Mutations in a nanobody directed at ribosomal protein uL15

The target is uL15, a protein of the large ribosomal subunit, from ray-finned fish (Actinopteri).

Target sequence: MRHYHLKRNTLFCPTINLDKLWTLVSEQTRVNYSKKPDGPAPIIDVVRAGFFKVLGKGKLPKQPVIVKAKYFSRRAEEKIKGVGGACVLTA

Starting nanobody: QVQLQESGGGLVQAGGSLRLSCAVSGSVYNILRMDWYRQAPGKQRELVASLSRVEPPDYADSVKGRFTITRDNAKNTVYLQMNSLKPEDTAVYYCHALLLLERDRSNLPDYWGQGTQVTVSS

Structure prediction before any mutation:
Amino acid sequence: MRHYHLKRNTLFCPTINLDKLWTLVSEQTRVNYSKKPDGPAPIIDVVRAGFFKVLGKGKLPKQPVIVKAKYFSRRAEEKIKGVGGACVLTA
Amino acid sequence: QVQLQESGGGLVQAGGSLRLSCAVSGSVYNILRMDWYRQAPGKQRELVASLSRVEPPDYADSVKGRFTITRDNAKNTVYLQMNSLKPEDTAVYYCHALLLLERDRSNLPDYWGQGTQVTVSS
């Protein structure tokens, strides 16, 4: 029976929930952007941190953020847009 | 169990240099962010330098051009090279890390080191 490479290729879709998004950058970065509400929103590319999909658990700070990921849950999309942010799909 | 162990603190004259190290041990799948903080007597703790997978190194304005944060992935160690030290840099320096653990990749726990004293004499 040969399942060996299939098991190695059942690679997971690494996920991150909304309440952990801002922990990927320093608190100084978040604070700096919060001081400029009319400026561009920060971009958090979760793929660079090793995550593929963003899930909707938790609360986002009421602060716009542009999130780049391979996938978004419906709930995550709603909450990101709800704080004035955007969801960007990455290839 | 995960531990952060700091080293390299000490007494140095103004204008001198020190290199702090923070070694991460334990069952860690990935290190997502590493920070150095410092706290001088009577002051609030402040971020000194930060290095993550999603942004370039970031520094407090008071140390830009003098301090450099780097990472050795093979040793799971982060360094803070501190040059042109001033008496105002005297503080306890703390290592802080955001980790992705081997056994629980849904939690992103953060860990602190015990601190290492840096004293810069005039």

The site comprises a helical stretch around Thr23 and Leu24, the Val25–Ser26 loop, a helix bearing Gln28 to Tyr33, and nearby residues from Pro42 to Phe51. Numbering is sequential along each chain and follows no antibody scheme. All structures and effects on binding are computed predictions, not measurements. Each variant is made from and compared with the reference, the best design so far.

1. L32P/E102D changes the binder's Leu32 in CDR1, which rests on target Phe51, and Glu102 in CDR3, which has no stable contact. The variant ranks lower. No reliable pose emerges, and the two mutations cannot be judged separately.

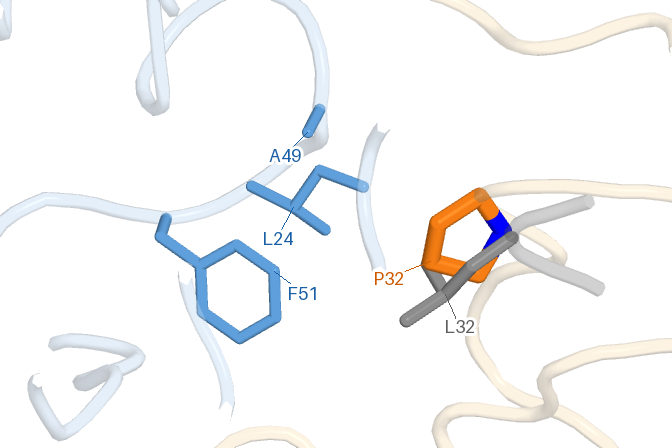
L32P beside target Leu24, Ala49 and Phe51, with old side chains gray, new ones orange and target residues blue. Here and below, any dashes link polar atoms that lie close in one sampled model; the text counts only contacts that most of the models share.

2. D104Y replaces a CDR3 aspartate that makes no lasting contact with the target. The modelled interface deteriorates. Placement of the nanobody becomes uncertain, which the contacts do not explain.

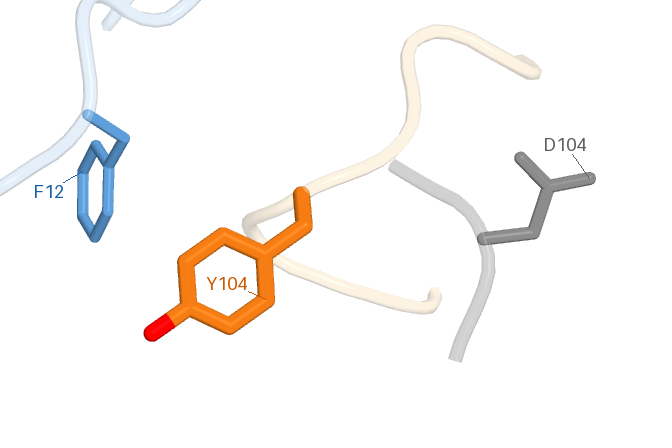
D104Y near target Phe12, superposed on the reference pose.

3. R33S/R53F exchanges two binder arginines. Arg33 (CDR1) hydrogen-bonds to the backbone of target Thr23 and Val25 and lies against Val25 and Ser26; Arg53 (CDR2) bonds to the target's Arg48 backbone and touches Ala49. The variant ranks far lower, without a dependable pose. Neither replacement is likely to reproduce arginine's long reach to backbone carbonyls.

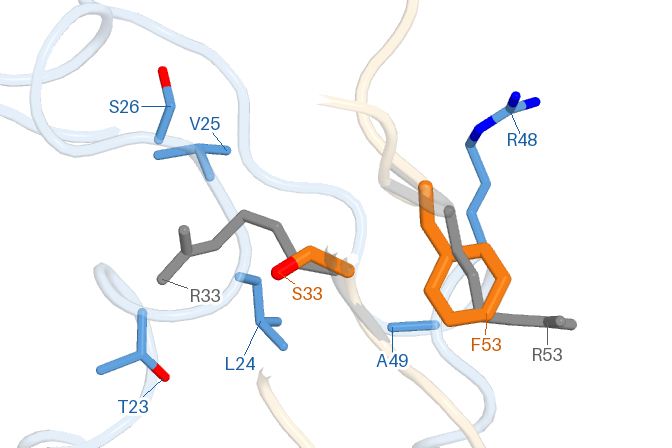
R33S/R53F overlaid on the reference pose, with target Thr23 to Ser26, Arg48 and Ala49.

4. R33V/L98M/R105F alters binder Arg33, with its bonds to the target backbone, and two CDR3 residues: Leu98, against target Thr23, and Arg105, without a regular partner. The modelled interface deteriorates sharply and no clear pose remains. Valine's lack of side-chain donors is a plausible cause, though not isolated here.

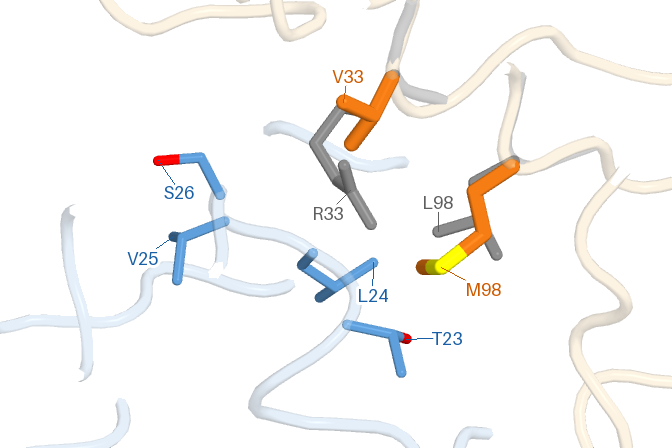
R33V and L98M overlaid on the reference pose, with target Thr23 to Ser26.

5. L108K puts a positive charge in CDR3 where leucine leans on target Lys20. This variant ranks far lower and cannot be placed with confidence. Lysine probably suits the spot poorly because it reduces nonpolar packing and brings like charges together.

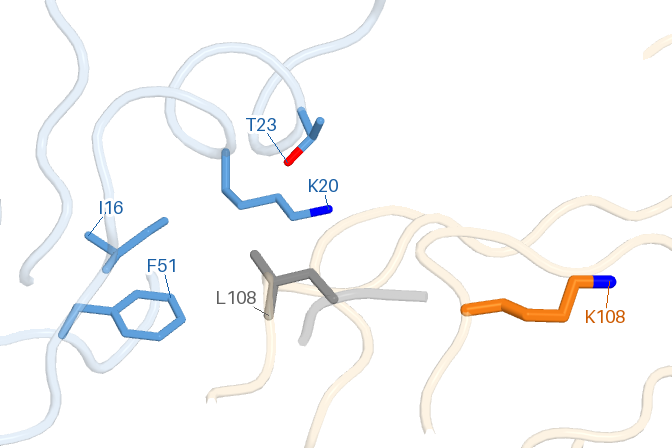
L108K overlaid on the reference pose, near target Lys20, Thr23 and Phe51.

6. E55S shortens a CDR2 glutamate that touches target Val25 and hydrogen-bonds to Thr29 and the Ser26 backbone. The ranking is essentially unchanged, and the reference stays. Serine only grazes Val25, and binder Val54 leaves target Arg48. New hydrogen bonds may compensate: binder Asn30 and Ser52 reach the target backbone at Ala49 and Leu24, respectively, and binder Asp58 reaches target Thr29.

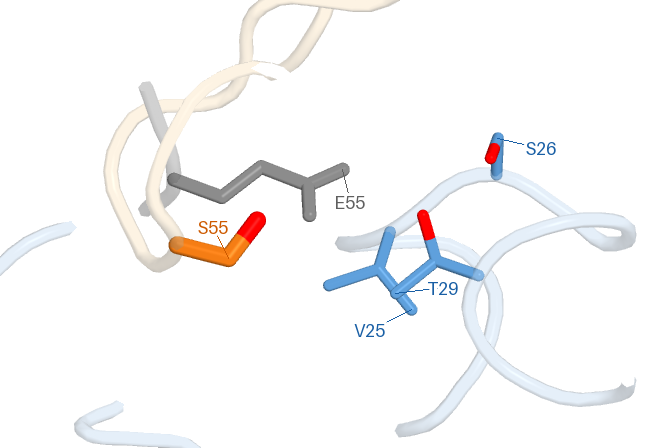
E55S with target Val25, Ser26 and Thr29.

7. N30S/D104Y/P109N changes one CDR1 and two CDR3 residues, none in sustained contact with the target. The variant ranks higher and becomes the reference. The new residues make no stable contacts either, so an effect on loop conformation is only a conjecture. D104Y alone ranked lower, suggesting that its partners matter.

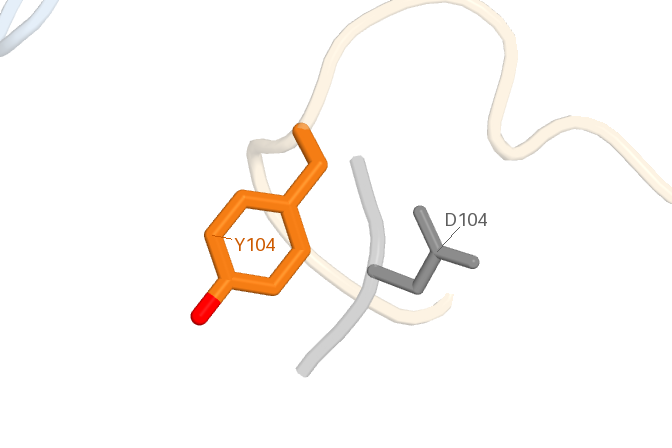
D104Y with the previous binder superposed on the new pose, and no target residue near enough to draw.

8. E55D removes one methylene from the binder glutamate that contacts target Val25, Ser26 and Thr29. The modelled interface deteriorates greatly, leaving no trustworthy pose. Since serine was tolerated earlier, shortening alone is an unlikely explanation; aspartate may hold its charge near Val25 without reaching the hydrogen-bond partners.

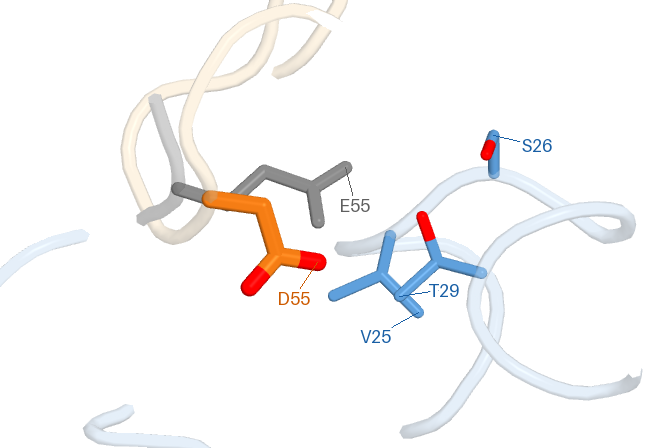
E55D with target Val25, Ser26 and Thr29.

9. E55I substitutes a branched hydrocarbon for the same glutamate, which bonds to target Ser26 and Thr29. It ranks far lower. Isoleucine sits against target Val25 and Thr29, binder Asp58 trades bonds to target Ser26 and Gln28 for Thr29 and Asn32, and binder Val54 loses target Arg48. Branching close to the backbone may fit poorly here.

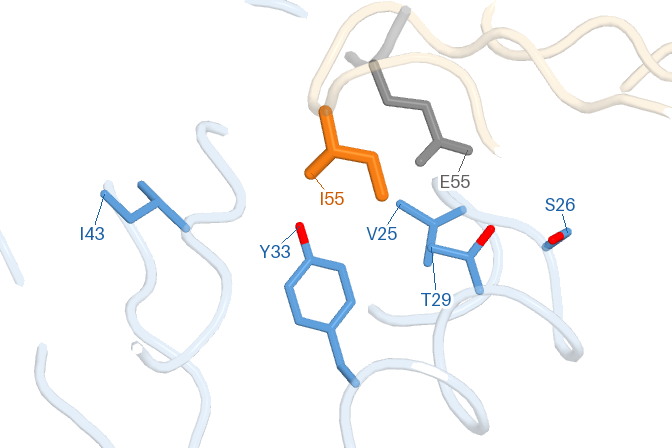
E55I with target Val25, Ser26, Thr29, Tyr33 and Ile43.

10. R103D reverses the charge of a CDR3 residue with no persistent target contact. The variant ranks far lower and its pose is unresolved. The contacts offer no explanation.

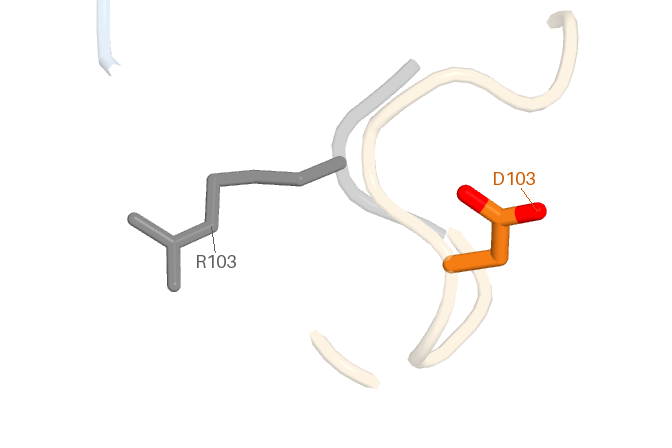
R103D overlaid on the reference pose, with no target residue within drawing range.

11. R53W replaces binder Arg53, which here touches target Ala49 and bonds through its own backbone to target Arg48. A steep deterioration of the modelled interface follows, with no credible pose. Like phenylalanine earlier, a rigid aromatic side chain may not fit where flexible arginine does.

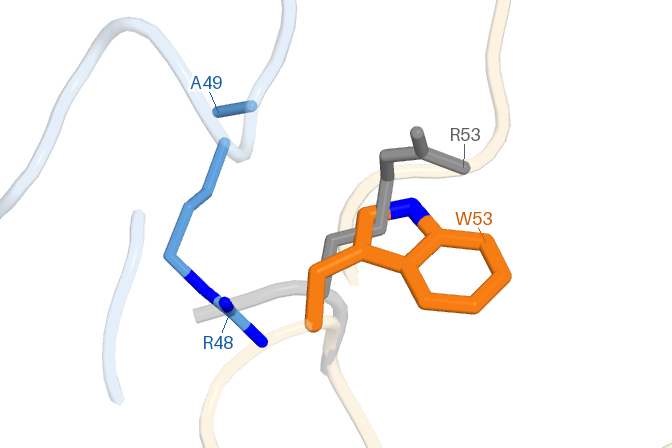
R53W overlaid on the reference pose, beside target Arg48 and Ala49.

12. R33K/L101S/S106D changes binder Arg33, which bonds to the target's Thr23 backbone and touches Val25, along with non-contacting Leu101 and with Ser106, which brushes target Thr15 and Ile16. The variant ranks far lower and lacks a reliable pose. Charge alone may not replace arginine's hydrogen-bonding geometry, although either CDR3 mutation could be responsible.

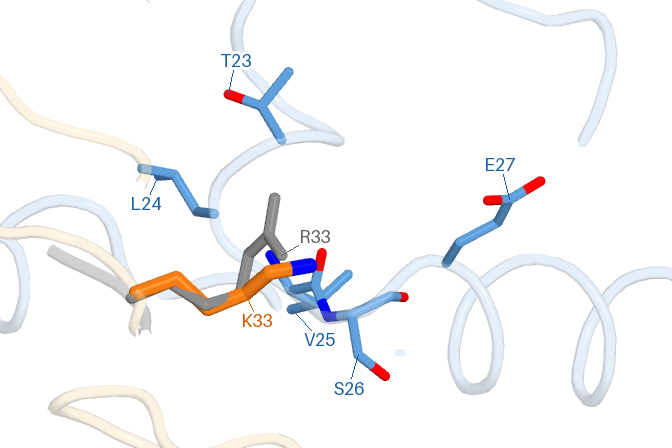
R33K overlaid on the reference pose, with target Thr23 to Glu27.

13. E55L places leucine where the binder's glutamate contacts target Val25, Ser26 and Thr29. The modelled interface improves, and this variant becomes the reference. Leucine packs against target Val25 and Tyr33, while binder Asp58 and Val54 change partners just as with isoleucine. The difference therefore probably lies in shape: leucine branches farther out and reaches the aromatic ring.

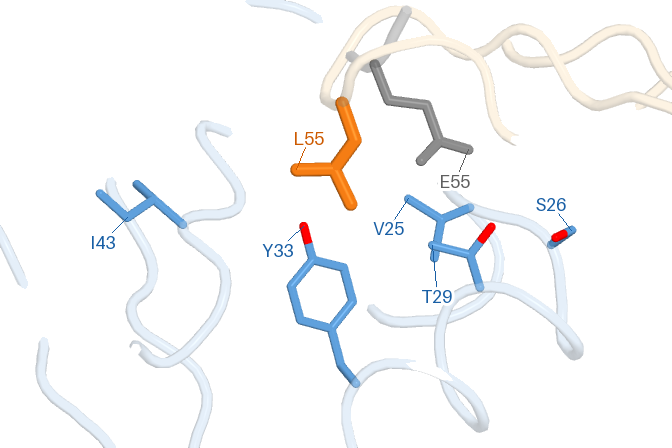
E55L with target Val25, Ser26, Thr29, Tyr33 and Ile43.

14. D35N/L55F/R105S alters binder Asp35, marginally touching target Ser26; Leu55, against target Val25 and Tyr33; and Arg105, with no stable contact. The result ranks far lower, and the pose is uncertain. Phenylalanine may be too bulky for leucine's place, but its effect is not separable from the others.

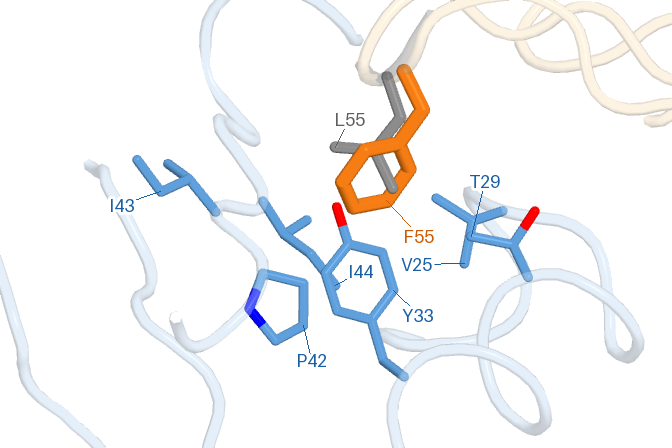
L55F with target Val25, Thr29, Tyr33 and Pro42 to Ile44.

15. L32P/L99G changes binder Leu32, now lying on target Ala49 and Phe51, and Leu99 in CDR3, which has no consistent contact. The variant ranks far higher and is carried forward as the reference. Proline nestles against target Leu24 and Ala49, while glycine makes no stable contact. Binder Ser30, Arg53 and Asp58 gain hydrogen bonds to the target's Ala49 backbone, Arg48 backbone and Gln28, respectively, though Arg53 leaves Ala49. The loops may seat better, but proline cannot take sole credit, having ranked lower with E102D in the starting design.

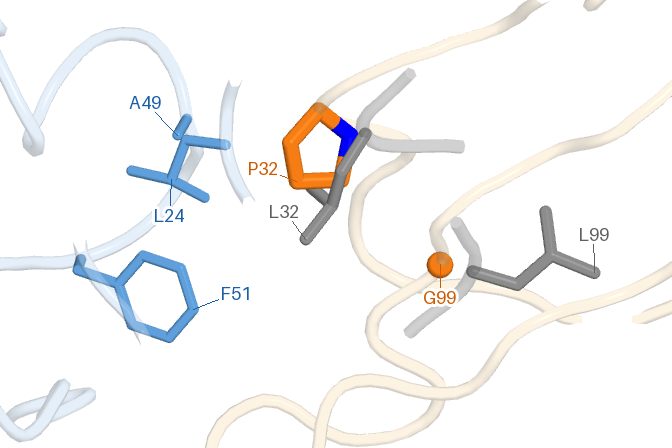
L32P/L99G with target Leu24, Ala49 and Phe51.

16. L55E restores glutamate where the binder's leucine now contacts target Val25, Tyr33 and Pro42. The modelled interface deteriorates markedly. Glutamate still touches Val25 and Tyr33, even hydrogen-bonding to the latter, but misses Pro42. Binder Asp58 gains a bond to target Ser26, while binder Leu47, Ser52 and Val54 lose packing on target Gln28, Val25 and Ile44, respectively. Added hydrogen bonds apparently do not repay the lost nonpolar fit.

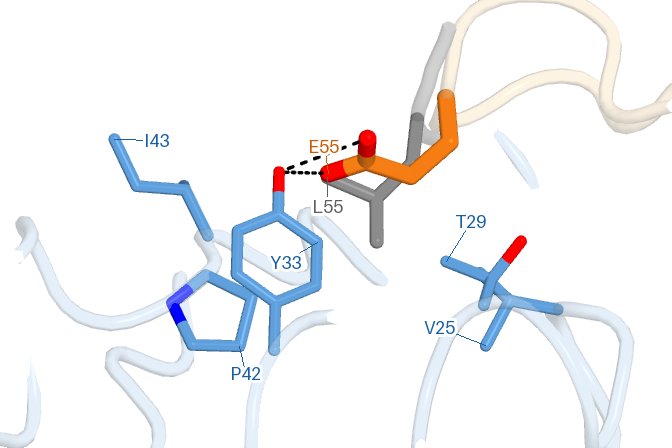
L55E with target Val25, Thr29, Tyr33, Pro42 and Ile43.

17. P32S/L55I/L108I changes three binder packing residues: Pro32 on target Leu24 and Ala49, Leu55 on target Val25, Tyr33 and Pro42, and Leu108, now on target Phe51. The variant ranks far lower, with no settled pose. This agrees with isoleucine's earlier result at position 55, though all three mutations could contribute.

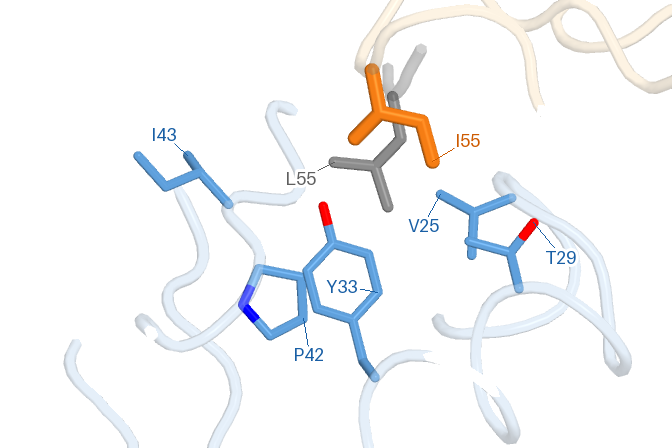
L55I with target Val25, Thr29, Tyr33, Pro42 and Ile43.

18. R33Y replaces only binder Arg33, which bonds to the target's Thr23 backbone and lies along Val25 and Ser26. The modelled interface deteriorates severely and yields no dependable pose. This single mutation supports the inference that arginine's flexible reach and multiple donors suit this stretch of backbone.

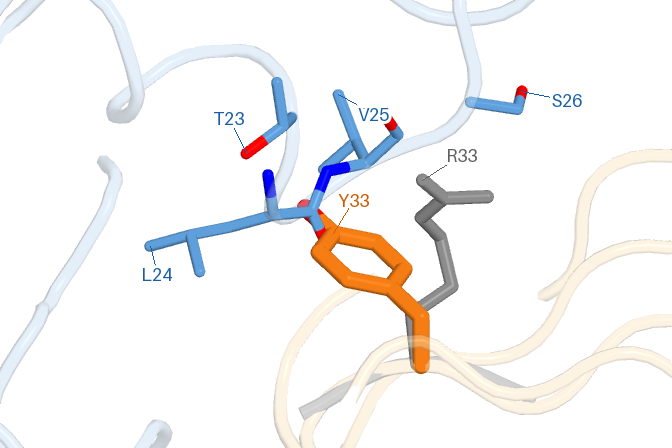
R33Y overlaid on the reference pose, with target Thr23 to Ser26.

19. L55Y/L100F/R103L changes binder Leu55, on target Val25, Tyr33 and Pro42; Leu100, on target Phe51; and Arg103, which skims target Phe12 and Pro14. It ranks far lower and cannot be reliably positioned. The larger rings may crowd surfaces that leucine already fits, but no single cause is established.

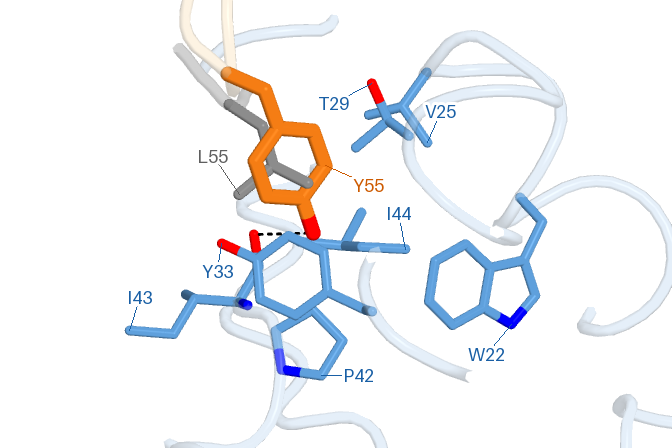
L55Y with target Trp22, Val25, Thr29, Tyr33 and Pro42 to Ile44.

The best design is variant 15, carrying N30S/L32P/E55L/L99G/D104Y/P109N. It ranks far higher than the starting nanobody, and its interface is predicted with confidence.

Final sequence: QVQLQESGGGLVQAGGSLRLSCAVSGSVYSIPRMDWYRQAPGKQRELVASLSRVLPPDYADSVKGRFTITRDNAKNTVYLQMNSLKPEDTAVYYCHALGLLERYRSNLNDYWGQGTQVTVSS

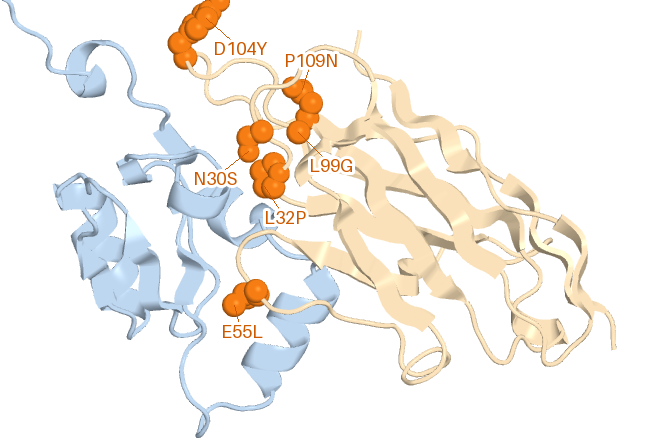
The final complex, with the target pale blue, the binder pale orange and side chains that differ from the start as orange spheres.

The predictions favor a binder that combines hydrogen bonds to the target backbone with closely fitted nonpolar side chains. On the polar side, they favor arginine at binder positions 33 and 53, addressing the target backbone at Thr23 and Arg48. In the final model, binder Ser30 bonds to target Ala49 and Ser106 to target Thr15, while binder Asp58, never itself varied, bonds to target Gln28, Thr29 and Asn32.

For packing, they favor leucine at binder position 55 against target Val25, Tyr33 and Pro42, and leucines at 100 and 108 against target Phe51. Proline at binder position 32, on target Leu24 and Ala49, is favored in combination with Gly99. The predictions disfavor replacing either arginine, acidic residues or isoleucine at 55, lysine at 108 and, less conclusively, aromatic rings at 55. CDR3 positions without stable contacts also warrant care, since D104Y and R103D each rank lower as single mutations.